# Mutating a nanobody against a NIPSNAP domain

An arginine projects from one of the target's strands, placing a positive charge beside a cluster of aromatic and aliphatic side chains. The target is a NIPSNAP domain-containing protein from Actinomycetes, and the binder is a nanobody.

Target sequence: MTAYELRIYEAATGKMALLKDALRELAAPLMAEYGMRIAGLWSTTDDRVLYWVVEHHGTGDPDANWHGFHEDPRWTKGLAERTKGDSFVAGTQSIPLAGVAGFPPW

Starting nanobody: DVQLVESGGGVVQPGGSLRLSCVASGYIFRYHDNGWYRQAPGKEREKVAHITTSSRAYYADSAKGRFTISRDESKNTVYLQMNSLRPEDTAAYYCRAFDPSDFLSYWGQGTLVTVSS

In silico complex, binder last:
């Protein structure tokens, strides 16, 4: 049972490249271990905001998947090492998504 | 202008109770997880309780059975009910709002809880 969510990340000033690197190099591989895949990732043309879709596999329970993920020391220590107390993100939203009948699931 | 403002701290005897409140503004409350953390003098800050956007709660072992986290979206407020308090619960208590992936955190200024006879 697959669930999707749209995540909208406003990059902190000067941090977009670091944010993209952290998502590619640290978050995505660990997310895969917790039943999550980045199904798509786009930036706005001014490179200030990321729009990305997370696909939740198996149970499709986003709460359980994220809870396991953010409790993993590889994530918590890895993110802390990259940010050094200086967040890469200035604002976030997470919006659950449902498929629309008659359209492919991407 | 994100703000998290804690209140409800104070001095209480062992075995007593306190209810902490955290009023949030400047962001979309329902899209963030909330947590309560504490830091005793000379210690690292530690998680006490975590409530998700769907109201699922998680607790540190030291808090299970004594503390309850809850939230009221209509008031943009997160609560920590603390019962059966012990001297080792003495700490500054901080409210946190964060996205589930933990890329973004907002913190309050803290409220002091002292448990002593």
């Amino acid at each position: 049972m697959t669930a999707y969510e749209l995540r909208i990340y406003e990059a902190a000033t000067g941090k977009m490249a670091l944010l993209k690197d952290a998502l590619r190099e640290l978050a995505a591989p660990l997310m895969a271990e917790y039943g999550m895949r980045i199904a798509g990732l786009w930036s706005t043309t001014d490179d200030r905001v990321l729009y990305w879709v997370v696909e939740h596999h198996g149970t499709g329970d986003p709460d359980a998947n994220w809870h396991g993920f953010h409790e993993d020391p590889r994530w918590t220590k890895g993110l802390a090492e990259r940010t050094k107390g200086d967040s890469f993100v200035a604002g976030t939203q997470s919006i659950p998504l449902a498929g629309v009948a008659g359209f492919p699931p991407w | 202008d994100v703000q998290l403002v804690e209140s409800g701290g104070g001095v209480v005897q062992p075995g007593g109770s306190l209810r902490l409140s955290c009023v949030a503004s400047g962001y979309i409350f329902r899209y963030h997880d909330n947590g309560w953390y504490r830091q005793a003098p000379g210690k690292e800050r530690e998680k006490v309780a975590h409530i998700t956007t769907s109201s699922r709660a998680y607790y540190a072992d030291s808090a299970k059975g004594r503390f309850t986290i809850s939230r009221d979206e209509s008031k943009n407020t997160v609560y920590l009910q603390m019962n059966s308090l012990r001297p080792e619960d003495t700490a500054a208590y901080y409210c946190r709002a964060f996205d589930p992936s933990d890329f973004l955190s907002y913190w309050g200024q803290g409220t002091l809880v002292t448990v002593s006879s």

All structures and effects on binding described here come from computation, not experiment. Numbering is sequential along each chain, with no antibody scheme.

The arginine is the target's Arg7. The binder's CDR3 loop lies against it and the neighboring cluster, CDR1 meets the strand around target Thr92, and CDR2 faces target Asp61 and Asp63. Each design is compared with the parent, the best design so far. Mutated residues always belong to the binder, and the residues they contact to the target.

## Arg56 to Trp and Ser101 to Ile

In CDR2, Arg56 forms a salt bridge with Asp61. In CDR3, Ser101 hydrogen-bonds to Arg7 and Tyr9. Predicted affinity declines, so the parent stays. The variant has no reliable pose, but losing polar bonds at both sites is a plausible cause.

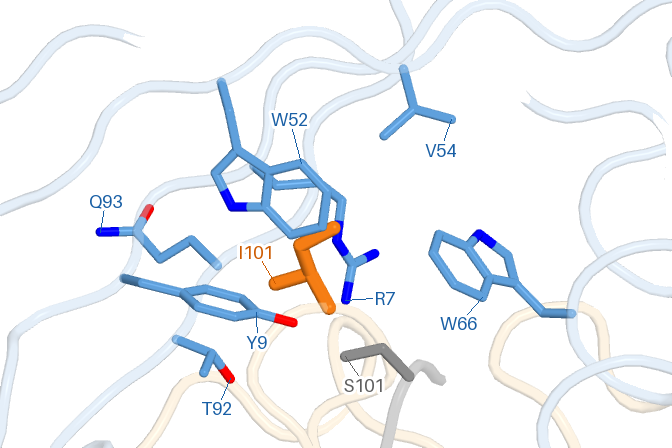
Ser101 to Ile, overlaid on the parent's pose near target Arg7, Tyr9 and Trp66, with the old side chain gray, the new one orange and the target blue. In every panel, a dashed line is a polar contact in that particular model; the text follows the consensus of the predictions, so the two can differ.

## Arg56 to Lys and Phe103 to Ile

Arg56 pairs with Asp61, while Phe103 in CDR3 lies among Tyr9, Leu19, Ala22, Leu23, Trp75, Leu79 and Val89. Predicted affinity rises, and both mutations carry forward. Lys56 keeps the salt bridge, Ile103 retains Tyr9, Trp75, Leu79 and Val89, and binder residues 100 and 101 gain contacts. A smaller side chain may let the loop settle, though neither mutation is tested alone.

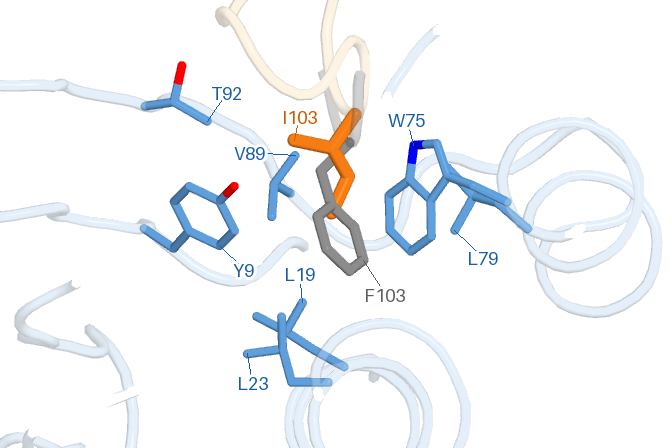
Phe103 to Ile among target Tyr9, Trp75, Leu79 and Val89.

## Asp102 to Pro and Ile103 to Leu

Asp102 rests on His70, and Ile103 occupies the hydrophobic cluster. The pair is predicted to destabilize binding severely and is dropped. No dependable pose emerges. Proline may distort CDR3, so leucine cannot be judged separately.

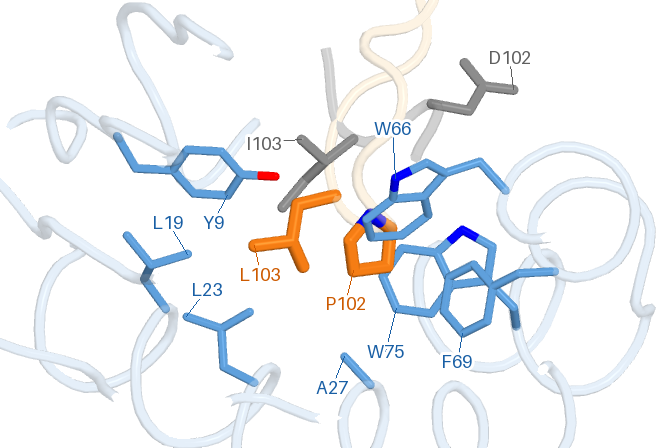
Asp102 to Pro and Ile103 to Leu, with target Tyr9, Trp66 and Trp75.

## Asp33 to His and Ile103 to Tyr

Asp33 in CDR1 has no consistent partner, whereas Ile103 touches Trp75 and Leu79. These mutations are expected to reduce affinity sharply, and the parent stands. The pose is uncertain, but tyrosine could be burying a hydroxyl in nonpolar surroundings.

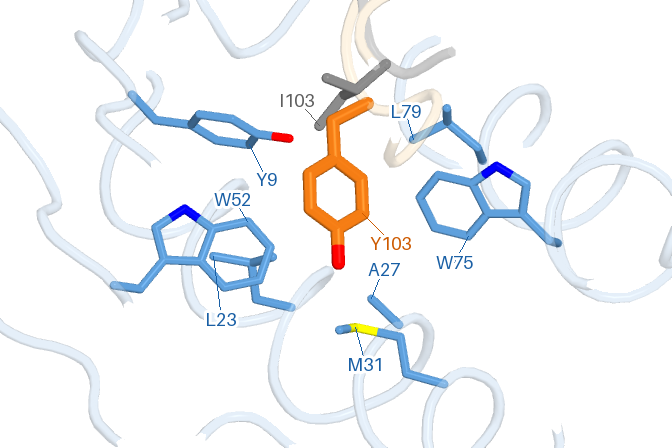
Ile103 to Tyr near target Leu23, Trp75 and Leu79.

## Asp99 to Thr and Asp102 to Glu

Asp99 in CDR3 forms a salt bridge with Arg7 and a hydrogen bond with Tyr9, and Asp102 touches His70. The computed effect is strongly detrimental, so neither mutation is kept. The binder cannot be placed reliably. Losing the charge opposite Arg7 is the likelier cause, since glutamate preserves the charge at 102.

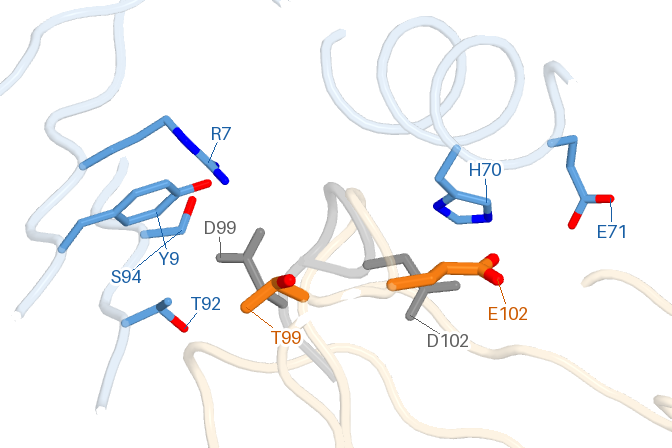
Asp99 to Thr and Asp102 to Glu, overlaid on the parent's pose near target Arg7, Tyr9 and His70.

## Ile103 to Arg and Leu104 to Phe

Ile103 sits in the cluster, and Leu104 lies along Val89, Gly91 and Thr92. Modelled binding is far weaker than the parent's, and the design is discarded. With no trustworthy pose, a buried charge and a crowded strand are both possible explanations.

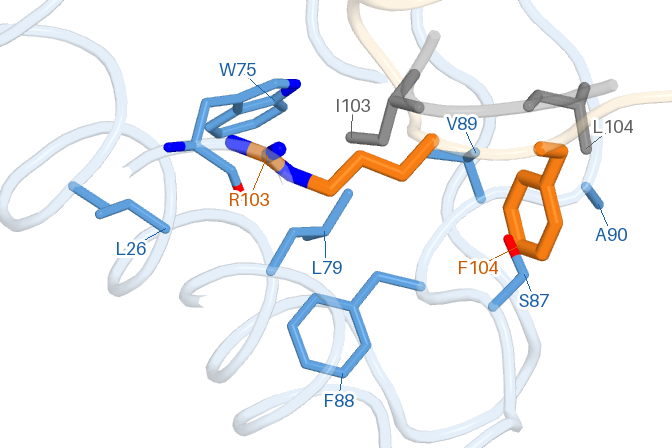
Ile103 to Arg and Leu104 to Phe, overlaid on the parent's pose near target Trp75, Leu79 and Val89.

## Tyr58 to Phe

Tyr58 in CDR2 leans on His67, in a target helix. Predicted affinity is about unchanged, and tyrosine stays. Phenylalanine makes the same contact, suggesting that the hydroxyl adds little here.

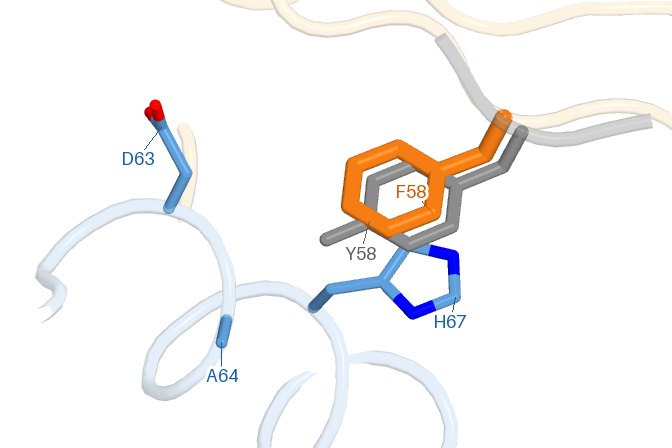
Tyr58 to Phe beside target Asp63, Ala64 and His67.

## Leu104 to Pro

Leu104 covers the strand around Gly91. With proline, computed affinity falls steeply, so leucine remains. No convincing pose is found. Proline probably both removes packing and restricts the CDR3 backbone.

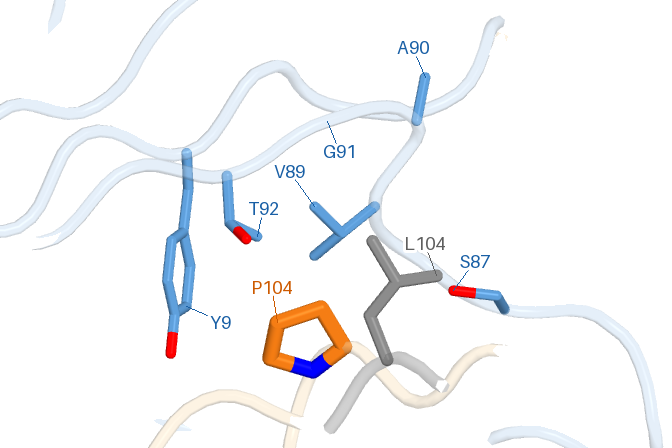
Leu104 to Pro near target Val89, Gly91 and Thr92.

## Ser54 to Arg

Ser54 in CDR2 hydrogen-bonds to Asp63. The mutation is predicted to stabilize binding and enters the parent. Arginine gives up that bond but reaches across Pro62, Asp63 and Pro96. Its length and positive charge probably suit this acidic area, although no salt bridge appears in this model.

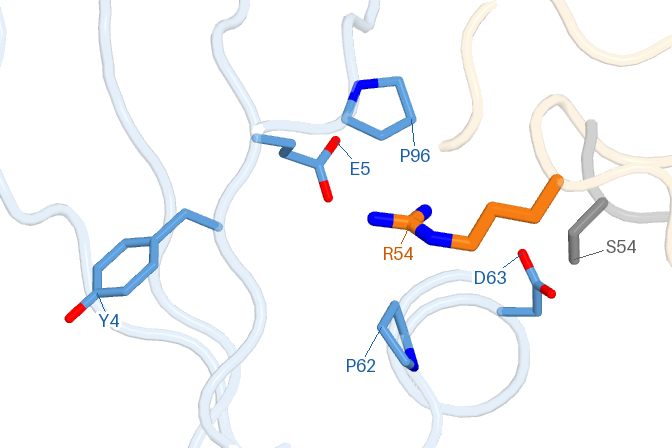
Ser54 to Arg with target Glu5, Pro62, Asp63 and Pro96.

## Arg54 to Tyr

Arg54 lies against Pro62, Asp63 and Pro96. Tyrosine is expected to lower affinity, so arginine is retained. The ring touches the same residues, which suggests that arginine offers more than bulk, perhaps attraction to the nearby acids.

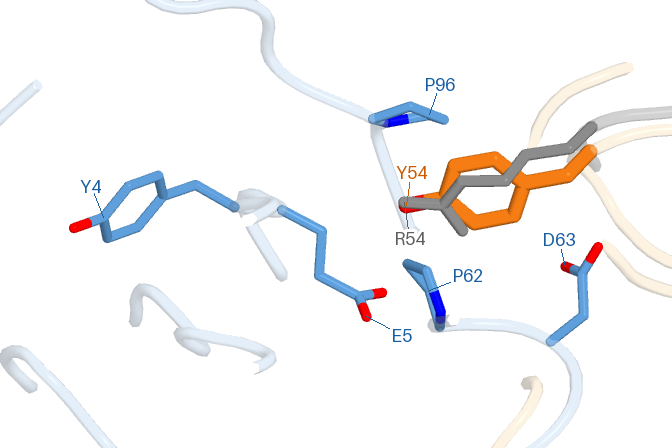
Arg54 to Tyr with target Glu5, Pro62, Asp63 and Pro96.

## Tyr31 to Asn and Asp99 to Leu

Tyr31 in CDR1 lies along Gln93, Ser94 and Ile95, while Asp99 pairs with Arg7. The predicted effect is very unfavorable, and the parent is unchanged. The pose is unresolved, but asparagine offers less packing surface and leucine cannot form a salt bridge.

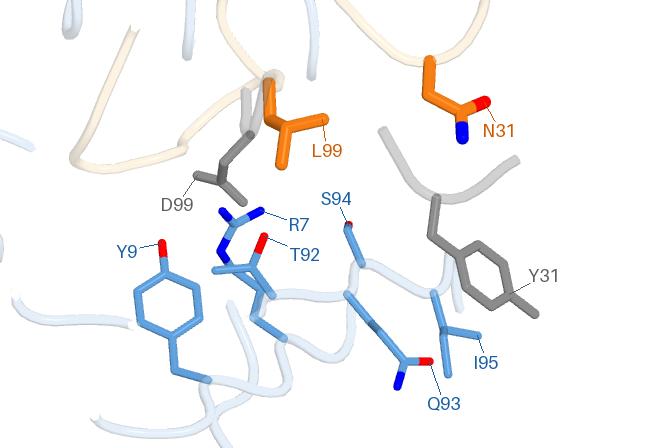
Tyr31 to Asn and Asp99 to Leu near target Arg7, Tyr9 and Gln93.

## Tyr31 to Lys and Ser101 to Gly

Tyr31 rests on the Gln93 strand, and Ser101 bonds to Tyr9 while touching Trp66 and Phe69. Computed binding is much weaker, so both are set aside. No firm pose results. The ring at 31 may be missed, or glycine may leave a gap and loosen CDR3.

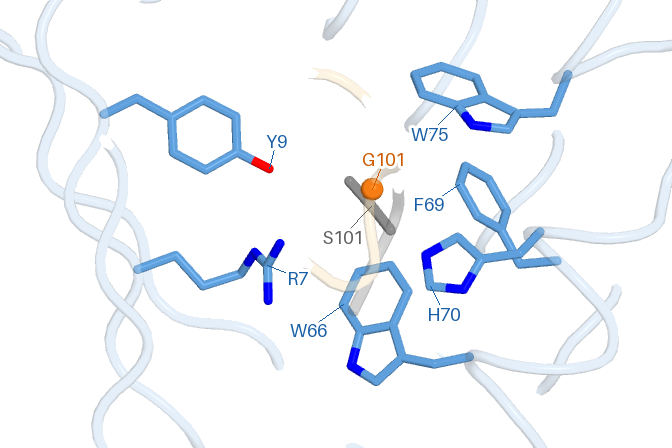
Ser101 to Gly near target Tyr9, Trp66 and Phe69.

## Tyr58 to Phe, with Arg54 present

In the current parent, Tyr58 only grazes Asp61, Asp63 and Ala64. Predicted affinity improves, and Phe58 carries forward. Its ring settles against Asp63 and His67. This mutation was neutral earlier, so Arg54 may have shifted how CDR2 sits. A mutation's value can depend on its background.

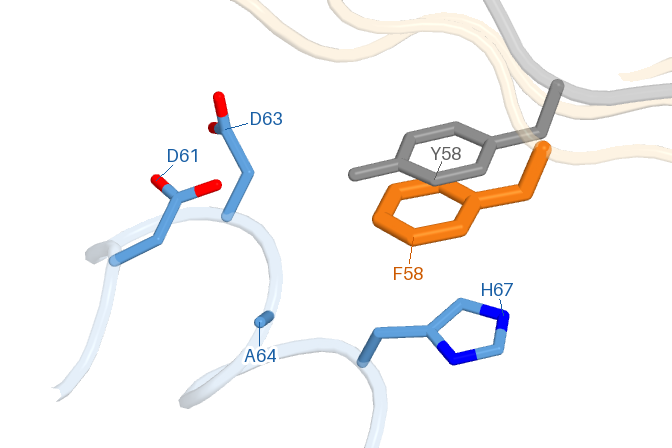
Tyr58 to Phe with target Asp61, Asp63, Ala64 and His67.

## Asp99 to Ile and Ser101 to Thr

Asp99 bonds to Arg7 and Tyr9, and Ser101 also bonds to Tyr9. Modelled affinity drops sharply, leaving the parent in place. There is no credible pose to inspect, but losing the acid at 99 may be explanation enough.

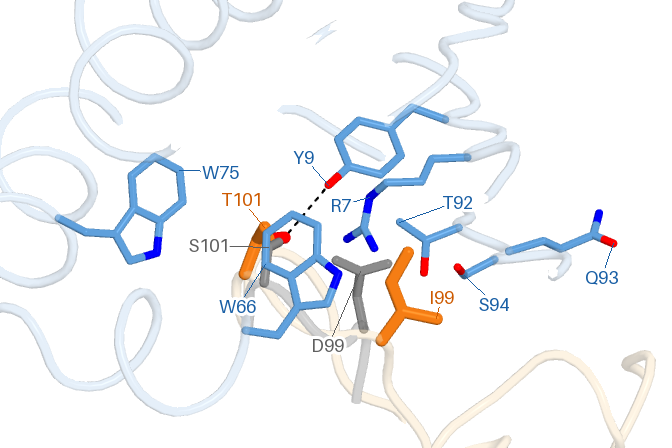
Asp99 to Ile and Ser101 to Thr near target Arg7, Tyr9 and Trp66.

## Asp99 to Val

Here Asp99, the partner of Arg7 and Tyr9, changes alone. The prediction is a large destabilization, and aspartate stays. Valine touches Thr92, Gln93 and Ser94, while binder residues 100 and 101 pick up hydrogen bonds to Arg7. These apparently cannot replace the salt bridge, consistent with the losses in every design that mutates Asp99.

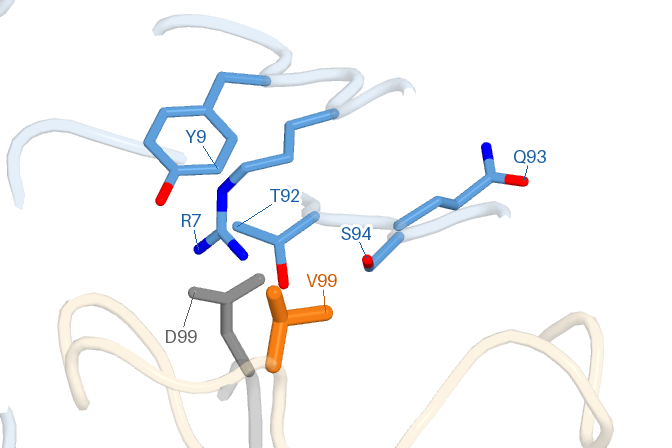
Asp99 to Val with target Arg7, Tyr9 and Thr92.

## His32 to Tyr and Pro100 to Ser

His32 in CDR1 hydrogen-bonds to the Thr92 backbone, and Pro100 in CDR3 touches Trp66 and Ser94. The pair is expected to boost affinity and is adopted. Tyr32 adds another bond to Thr92, and Ser100 bonds to Arg7. Binder Tyr31 gains a bond to Gln93 but loses its Ser94 backbone bond and Ile95 contact. The new polar bonds may outweigh these losses, though the credit cannot be divided.

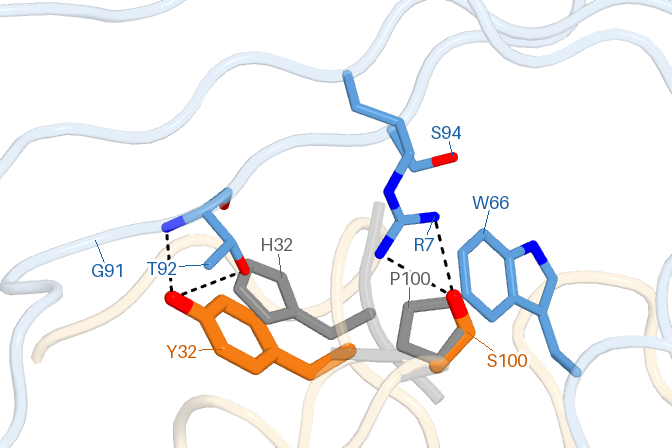
His32 to Tyr and Pro100 to Ser near target Arg7, Trp66 and Thr92.

## Tyr32 to Phe and Ser101 to Met

Tyr32 hydrogen-bonds to Thr92, while Ser101 bonds to Tyr9 and touches Trp66. The computed effect is beneficial, and both mutations are kept. Phe32 simply rests on Thr92, and Met101 reaches Tyr9, Leu23, Trp52, Trp66, Phe69 and Trp75. Methionine's flexible chain may fill space that glycine and the branched isoleucine and threonine could not, but each was tested alongside another mutation.

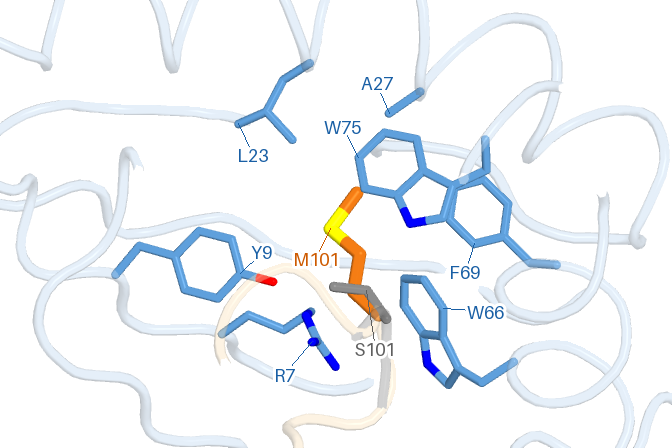
Ser101 to Met among target Tyr9, Leu23, Trp66, Phe69 and Trp75.

## What this target wants

The best design overall carries Phe32, Arg54, Lys56, Phe58, Ser100, Met101 and Ile103. It has a confidently modelled interface and is predicted to bind far better than the starting nanobody.

Final nanobody: DVQLVESGGGVVQPGGSLRLSCVASGYIFRYFDNGWYRQAPGKEREKVAHITTRSKAFYADSAKGRFTISRDESKNTVYLQMNSLRPEDTAAYYCRAFDSMDILSYWGQGTLVTVSS

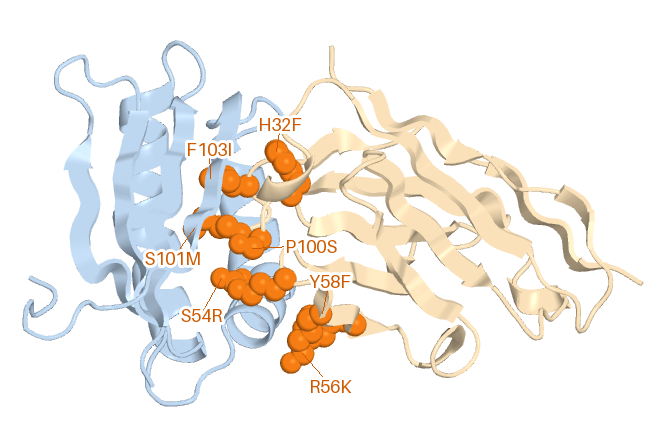
The final complex, with the target pale blue, the binder pale orange and side chains that differ from the start as orange spheres.

In CDR3, the predictions favor aspartate at 99 to pair with target Arg7 and Tyr9, supported by a small hydrogen-bonding residue at 100. Beside this polar anchor, they favor a long, flexible nonpolar side chain at 101, a compact one at 103 and leucine at 104.

In CDR2, they favor positive charges at 54 and 56, which in the final model pair with target Glu5, Asp63 and Asp61, and phenylalanine at 58 against target His67. Binder Thr52 and framework Lys47, never mutated, bond to target Asp63 and Glu71. In CDR1, aromatic rings at 31 and 32 suit the Thr92 strand.

The clearest things to avoid are removing the acid at 99, placing proline at 104 and trading Arg54 for tyrosine. Polar or charged groups at 103, proline at 102 and loss of the ring at 31 also look unfavorable, but that evidence comes only from paired mutations.